Minibinder design against a phasin domain-containing protein

The target was a phasin domain-containing protein from Gammaproteobacteria incertae sedis.

Target sequence: MKDPKANLELFKEFGINGYESMRSLAEINLRTWEQLLEKQMNAFGLLVDTGIEQLSVSSKTSDPKELLSSQIALSKTFGESLAGSSRDAVNLATQASNEYRSWLESGISTFNSKVKAAADEVMKS

Starting binder sequence: STPVEIAVARVRNLERALNFAESNVSKLIAFVAAGPGSPGDREFLARARELKRRIQKLRRDAKARRKFLEGLL

Modelled complex:
């Protein structure tokens, strides 16, 4: 017959490990969002730097046509930099997908092992 | 589309992505906050709440920049 204390410990460990597995998934999610924000902040930094460049051009010329042309050129450079940042986001999403798959494979293996252990314990009668 | 129009569209996409990110980070906070409260959980929550604040700030800054760019059109 099973030891009641051992059964309680298996039950508690099963519930705790379930939380730890979902907490591990939450960690992957949080890290992924942190990395994505960092890339978006770098891309936005280029937007701020472009604004500083516009102010510098404005201080060197009073011709409205030159100011507009400079603004358009700087906005084009910024747009091309944002395209690169979008590729970085896709690469991070691919990395996160690989981490999710690995997490799932590990979680399924752990779950199957714990179900087997719990079943084996019950069958020891 | 002109370069300014492209930049405006990209900033709009950034704003939408930040809204999505904020929603997802809020769900992570809710999940872990309802948990057992281990030392690791508390550190996670501090990181997640800081990230949410940074997302909110970047969204506001992005909106201001988009309005500036729209003024060039």
């Amino acid at each position: 017959m099973k030891d009641p204390k051992a059964n309680l410990e298996l039950f508690k460990e099963f519930g705790i490990n379930g939380y730890e597995s979902m907490r591990s998934l939450a960690e992957i999610n949080l890290r992924t969002w942190e990395q994505l924000l960092e890339k978006q902040m770098n891309a936005f930094g280029l937007l701020v730097d472009t604004g500083i460049e516009q102010l510098s051009v404005s201080s060197k010329t009073s011709d409205p046509k030159e100011l507009l042309s400079s603004q358009i050129a700087l906005s084009k450079t910024f747009g091309e930099s944002l395209a690169g940042s979008s590729r970085d986001a896709v690469n991070l999403a691919t990395q996160a997908s690989n981490e999710y798959r690995s997490w799932l494979e590990s979680g399924i293996s752990t779950f199957n092992s714990k179900v087997k252990a719990a079943a084996d314990e019950v069958m020891k009668s | 589309s002109t370069p300014v129009e492209i930049a405006v569209a990209r900033v709009r996409n950034l704003e939408r992505a930040l809204n999505f990110a904020e929603s997802n980070v809020s769900k992570l906070i809710a999940f872990v906050a309802a948990g057992p409260g281990s030392p690791g959980d508390r550190e996670f929550l501090a990181r997640a709440r800081e990230l949410k604040r940074r997302i909110q700030k970047l969204r506001r800054d992005a909106k201001a920049r988009r309005k500036f760019l729209e003024g060039l059109l």

All structures and effects on binding described here were computed by a structure prediction model, not measured in the laboratory.

The first step combined A21→V, R47→L and F68→L, and the predicted outcome against the starting design was a large loss. Binder A21, in the first helix, had touched target W33. In the second helix, R47 had formed salt bridges with target E27 and E34, which leucine cannot do, and F68 had no steady contact. The variant could not be placed reliably on the target, and no single edit could be blamed.

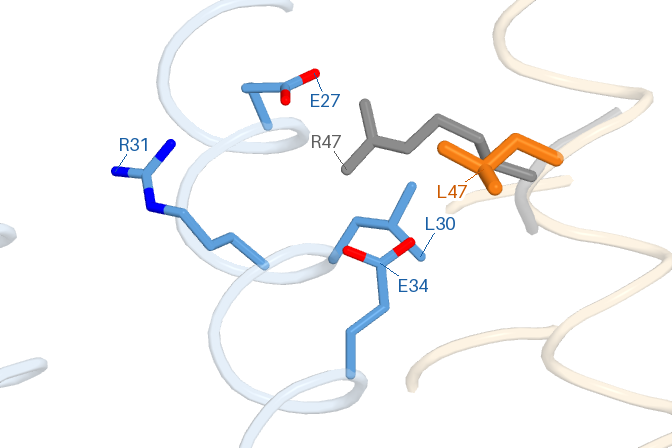
R47→L on the earlier design's pose, near target E27, L30, R31 and E34, with the old side chain gray, the new one orange and target residues blue. Each close-up shows one of several predicted models, with close polar atoms joined by dashes; some don't hold up in repeat predictions, and the text doesn't count them.

With R10→M and N24→E, both in the first helix, the binder was predicted to bind more tightly. R10 had lain against target L82, whereas methionine met target L47, plausibly a better match of an uncharged chain to a greasy surface. Position 24 kept its contact with target W33. Neither edit was tested alone, and both were carried forward in the new running best.

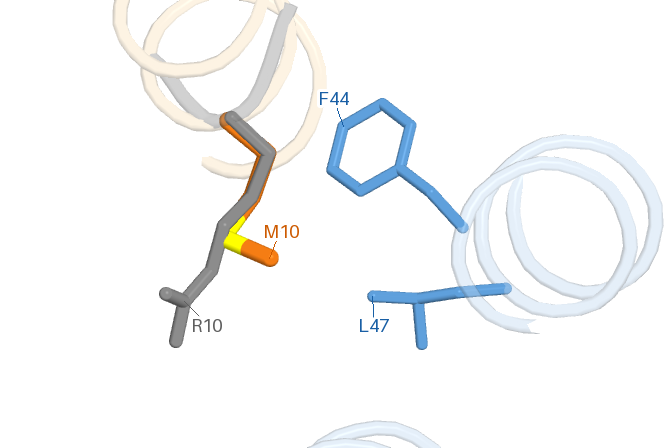
R10→M near target F44 and L47, with the old binder laid onto the new pose.

For R65→F, predicted binding went up. This arginine, late in the second helix, had touched target V48. The phenylalanine reached target F44 and L47 as well, suggesting that this hydrophobic patch preferred a ring to a charged group. Binder L14 and L58 also regained contact with target Q40. The edit joined the running best.

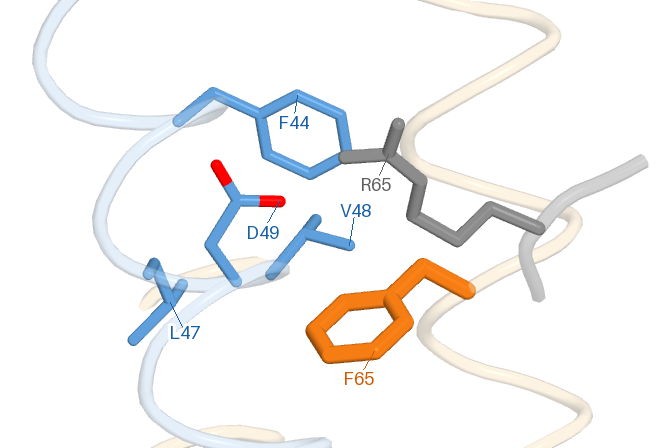
R65→F beside target F44, L47, V48 and D49.

The computed outcome for D41→T, R47→L and L58→Q was a large loss. All lay in the second helix. D41 had hydrogen-bonded to target Y19 and paired with R23, R47 had paired with target E27 and E34, and L58 had nestled against target Q40, M41 and F44. Removing these charges and making a hydrophobic contact polar could each have hurt, but the model found no trustworthy placement to examine.

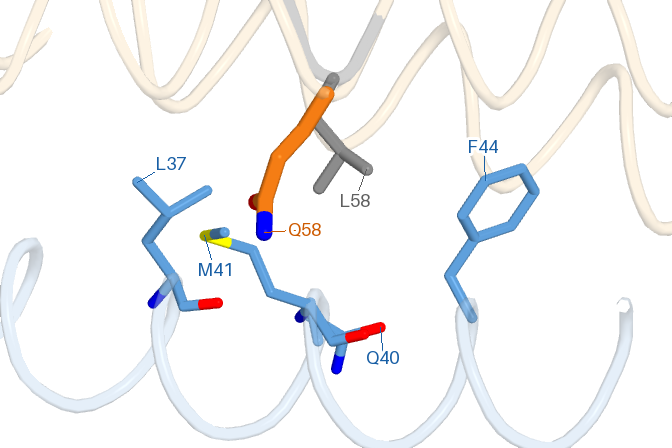
L58→Q on the earlier design's pose, near target L37, Q40, M41 and F44.

With P36→I and S38→E, in the loop between the helices, the binder was expected to bind much less tightly. Isoleucine kept the proline's contact with target Y19. S38 had only grazed target R23, while the glutamate lay against Y19 and close to target E20. Repulsion between the acids, or the loss of proline's hold on the loop's shape, may have been responsible.

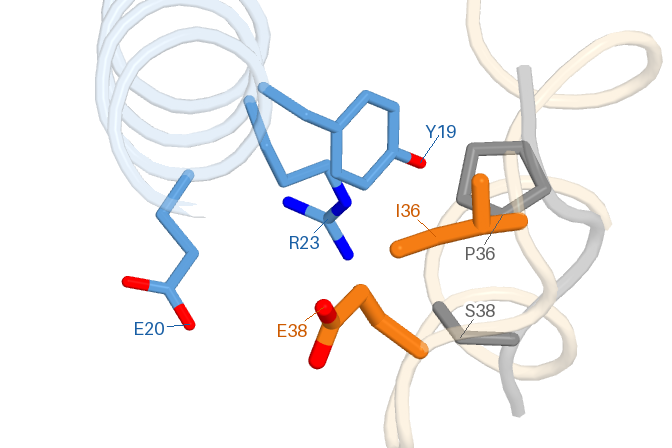
P36→I and S38→E near target Y19, E20 and R23.

For L51→M, modelled binding went down sharply. The leucine, midway along the second helix, had rested against target W33, E34 and L37. Methionine kept these and added L30, while binder L58 lost target Q40 and binder F65 lost target L47. The contacts did not explain so large a drop, though a compact, branched side chain may have seated the helix better.

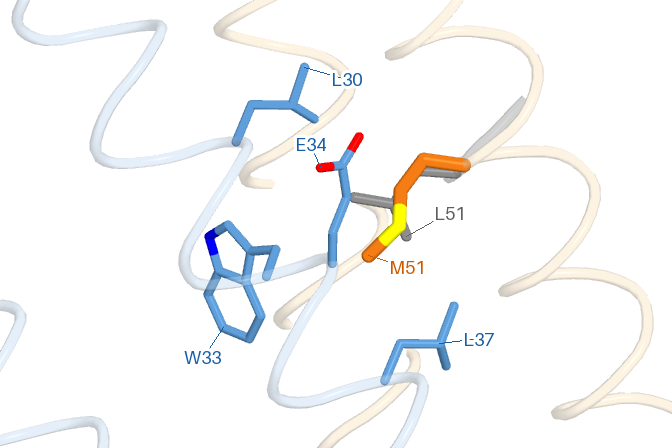
L51→M among target L30, W33, E34 and L37.

Against the running best, M10→N with D61→N gave a predicted loss. M10 had lain against target L47 and F78, but asparagine touched only G79, and binder P3 and A7 lost target L74 and F78. Position 61, in the second helix, came into closer contact with target F44. A short polar residue at position 10 probably suited the greasy surface poorly, although the edits were not separated.

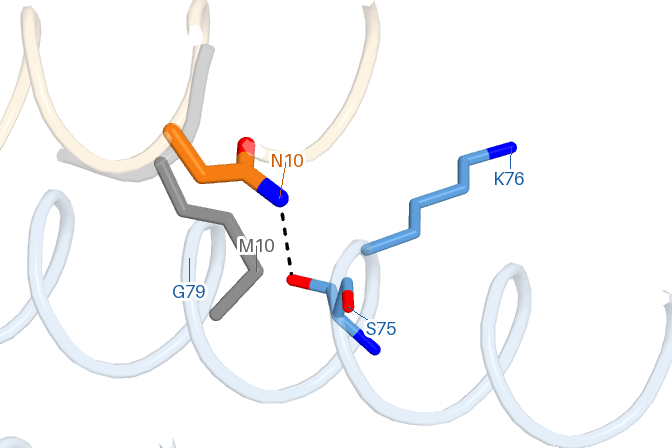
M10→N near target S75, K76 and G79, with the old binder laid onto the new pose.

With D41→E, the binder appeared in the model to bind far less tightly. Glutamate kept the hydrogen bond to target Y19 but lost the salt bridge with R23, and binder M10 lost target F78. The charge was unchanged, so the extra methylene probably put the carboxylate out of position to serve both Y19 and R23.

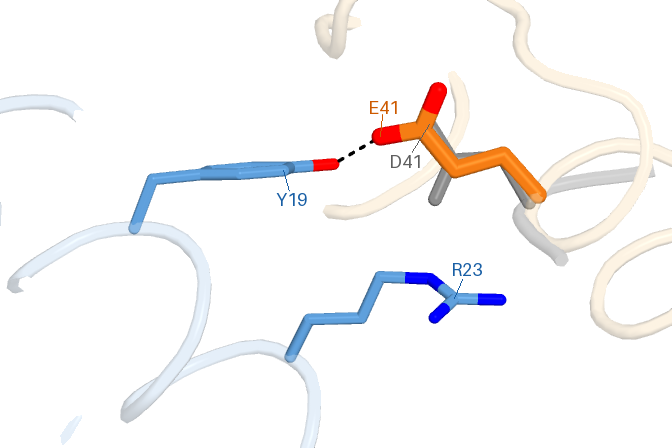
D41→E near target Y19 and R23, with the old binder laid onto the new pose.

For G40→Y with A62→V, both in the second helix, predicted binding fell steeply. The backbone of G40 had hydrogen-bonded to target R23, and tyrosine replaced that bond with side-chain contact. Valine, like A62, touched target F44. Binder P3 and A7 lost target L74 and F78, so added bulk at either site may have shifted the binder.

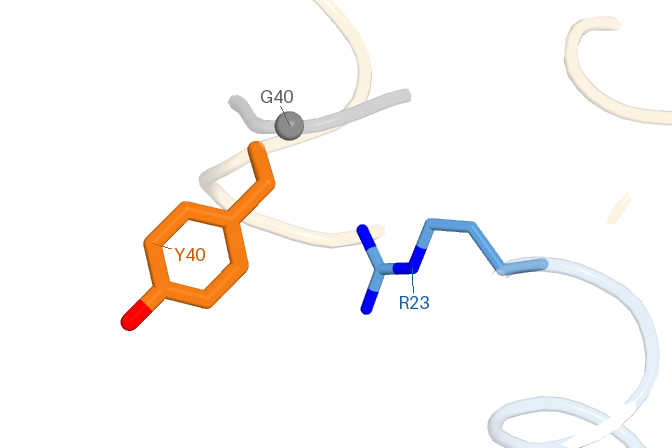
G40→Y beside target R23.

The predicted outcome for L28→P was a wash. The leucine, in the first helix, had covered target A26, N29 and L30, whereas proline merely brushed A26. Proline also tends to disrupt helices, so the contacts did not account for this tolerance. The running best kept leucine.

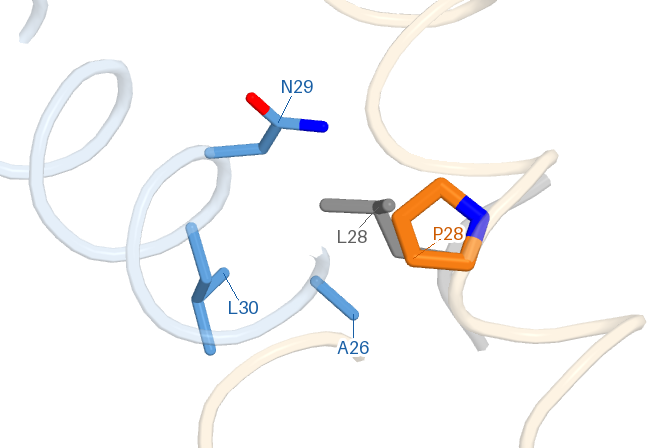
L28→P near target A26, N29 and L30.

With A17→L, S26→D and V32→A, all in the first helix, the binder was predicted to hold the target more tightly. A17 had made no steady contact, but leucine reached target W33, L36 and Q40. Position 26 stayed off the interface and position 32 remained at its fringe. Binder F31 gained target R23 and A26, while G40 lost its backbone hydrogen bond. The leucine's new hydrophobic contact was the likeliest cause, though it was not isolated. All three edits entered the running best.

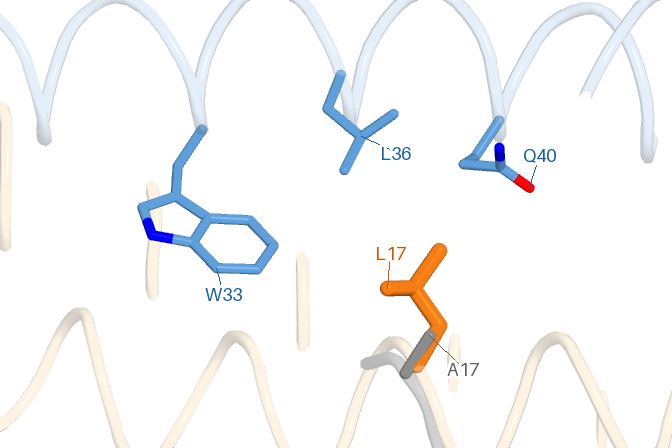
A17→L beside target W33, L36 and Q40.

For G40→N, computed binding stayed put. The glycine by now only skimmed target R23, and asparagine lay more fully against it without forming a hydrogen bond. A small polar side chain seemed to fit here but add little, and it was not kept.

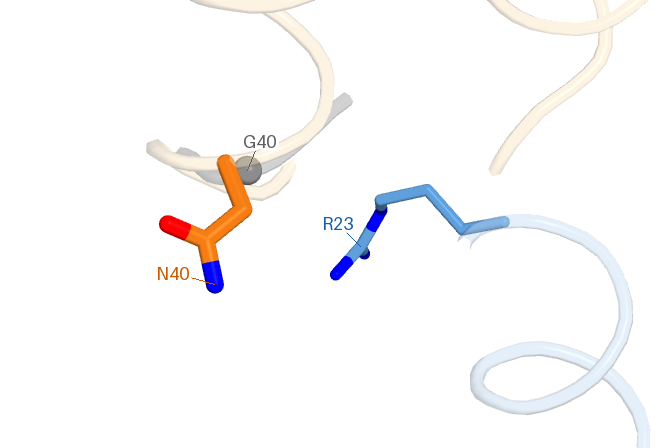
G40→N beside target R23.

The modelled outcome for E24→Q was about even with the running best. Both residues touched target W33, suggesting that the contact did not depend on a negative charge. E24 was retained.

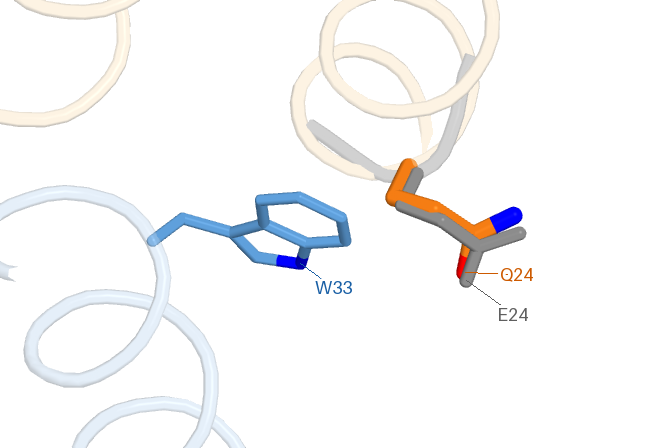
E24→Q beside target W33.

With R47→L alone, the binder was expected to bind much more weakly. The salt bridges with target E27 and E34 vanished, and leucine scarcely reached L30, which the arginine's stem had covered. The site appeared to need both length and positive charge. This edit might by itself have explained the earlier losses in which it took part.

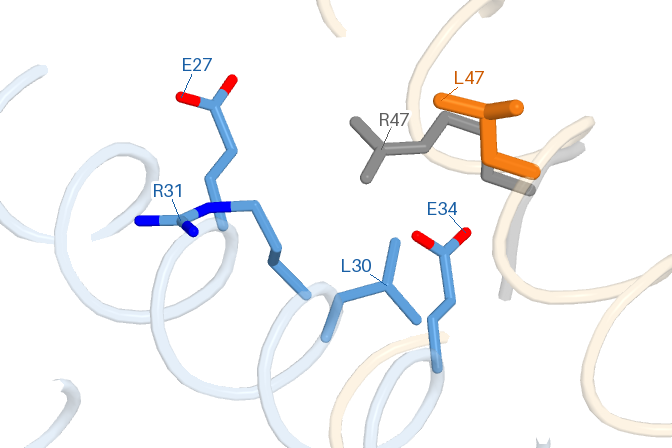
R47→L near target E27, L30, R31 and E34.

For M10→L with P36→F, predicted binding went down. Leucine kept target F78 but traded target L47 for L82, and binder F65 also lost L47. In the loop, phenylalanine touched target Y19 as proline had. Methionine's reach or proline's rigidity may have mattered, but the step could not distinguish them.

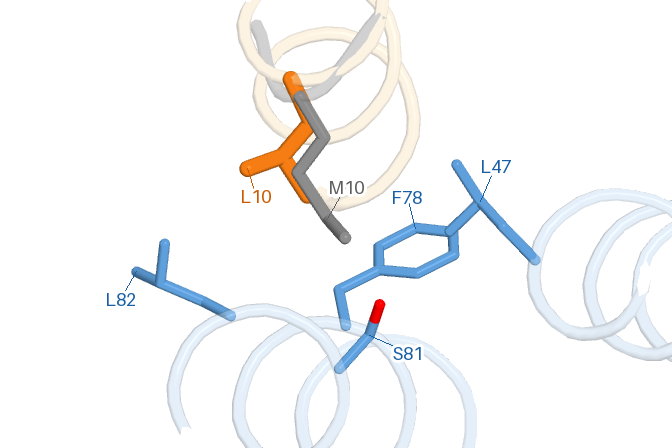
M10→L near target L47, F78, S81 and L82.

The computed outcome for binder F44→W was a wash. The phenylalanine, in the second helix, had lain over target A26, E27 and L30. Tryptophan kept these, reached R23 and hydrogen-bonded to E27. There seemed to be room for the larger ring, but the added contacts brought no clear benefit, and phenylalanine stayed.

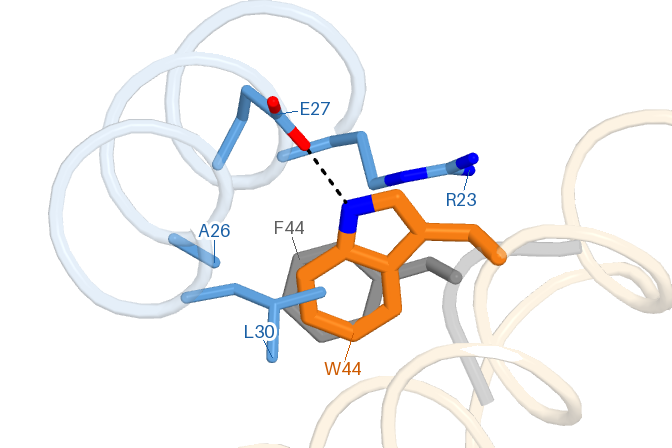
Binder F44→W beside target R23, A26, E27 and L30.

With G40→Y and R47→S, the binder appeared in the model to bind much less tightly. Tyrosine leaned on target R23 and hydrogen-bonded to E27, both new relative to glycine's glancing contact. Serine, however, lost the arginine's salt bridges and hardly reached target L30 and E34. That fitted the result for R47→L, though the tyrosine may also have contributed.

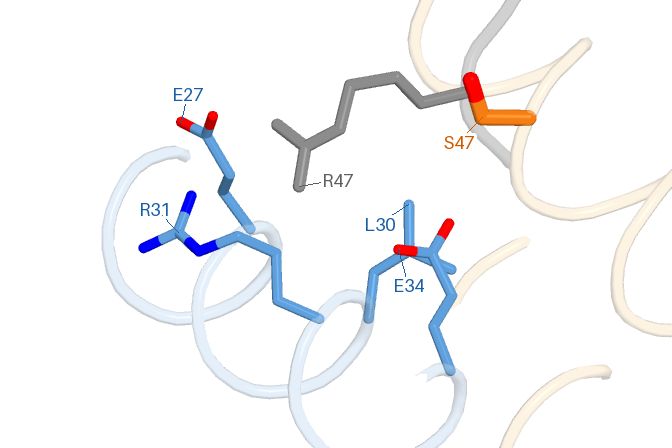
R47→S near target E27, L30, R31 and E34.

For F20→Y with R47→H, predicted binding dropped a long way. Position 20, in the first helix, stayed against target W33. Histidine touched target L30 and hydrogen-bonded to E34, but it is short and mostly uncharged, and the salt bridges from position 47 were gone. A new one between binder R54 and target E34 apparently did not compensate. The effect of F20→Y alone was unknown.

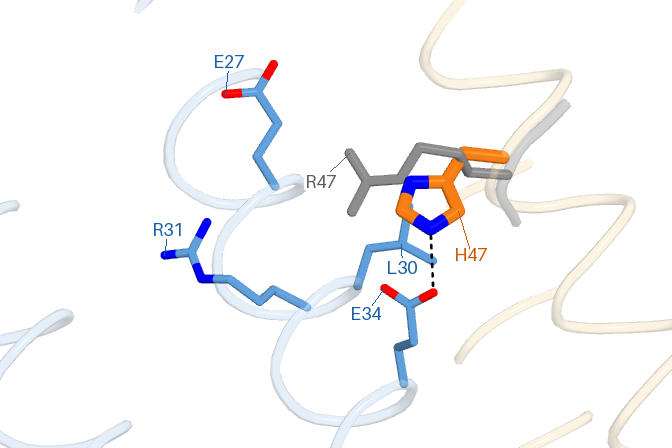
R47→H near target E27, L30, R31 and E34.

The predicted outcome for A32→L, S38→Q and D41→G was a loss. Position 32 gave up its faint contact with target Y19. Glycine removed D41's bonds to target Y19 and R23, and binder F44 lost target A26 and L30. Q38 formed a hydrogen bond to R23 that serine had lacked, perhaps making the loss milder than with other replacements of D41.

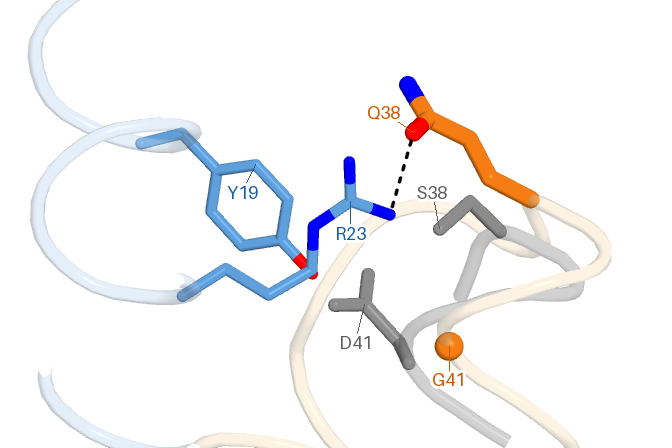
D41→G and S38→Q near target Y19 and R23.

The best design overall carried R10→M, A17→L, N24→E, S26→D, V32→A and R65→F. It was predicted to bind far better than the start, and its interface was modelled with confidence.

Final binder sequence: STPVEIAVAMVRNLERLLNFAESEVDKLIAFAAAGPGSPGDREFLARARELKRRIQKLRRDAKAFRKFLEGLL

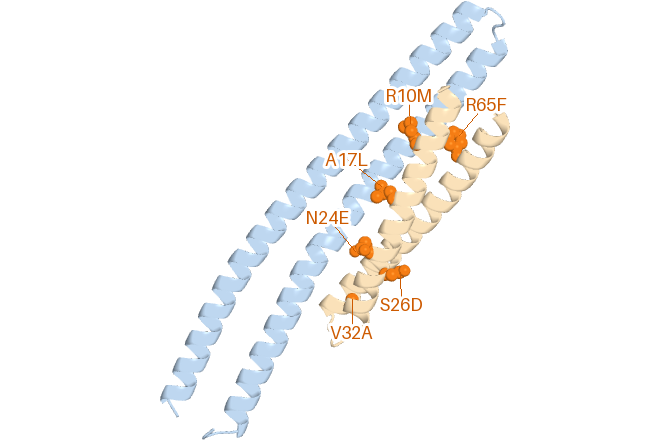
The final complex, with the target pale blue, the binder pale orange and side chains that differ from the start as orange spheres.

The predictions favored a largely hydrophobic interface with precisely placed charges. These were arginine at binder position 47, spanning target E27 and E34, and aspartate at 41, meeting target Y19 and R23. Leucine was preferred at 51, against target W33 and L37, and phenylalanine at 65, against target F44, L47 and V48. With less certainty, because they changed only alongside other edits, the predictions favored methionine at 10 by target L47 and F78, leucine at 17 by target W33 and L36, leucine at 58 by target M41 and F44, and proline at 36 by target Y19.

Binder position 44 accepted phenylalanine or tryptophan, 24 glutamate or glutamine, and 40 glycine or asparagine. The predictions argued against replacing R47 or D41, and against assuming that conservative edits such as D41→E and L51→M were harmless. More tentatively, they disfavored tyrosine at binder position 40 and an acid in the loop near target E20.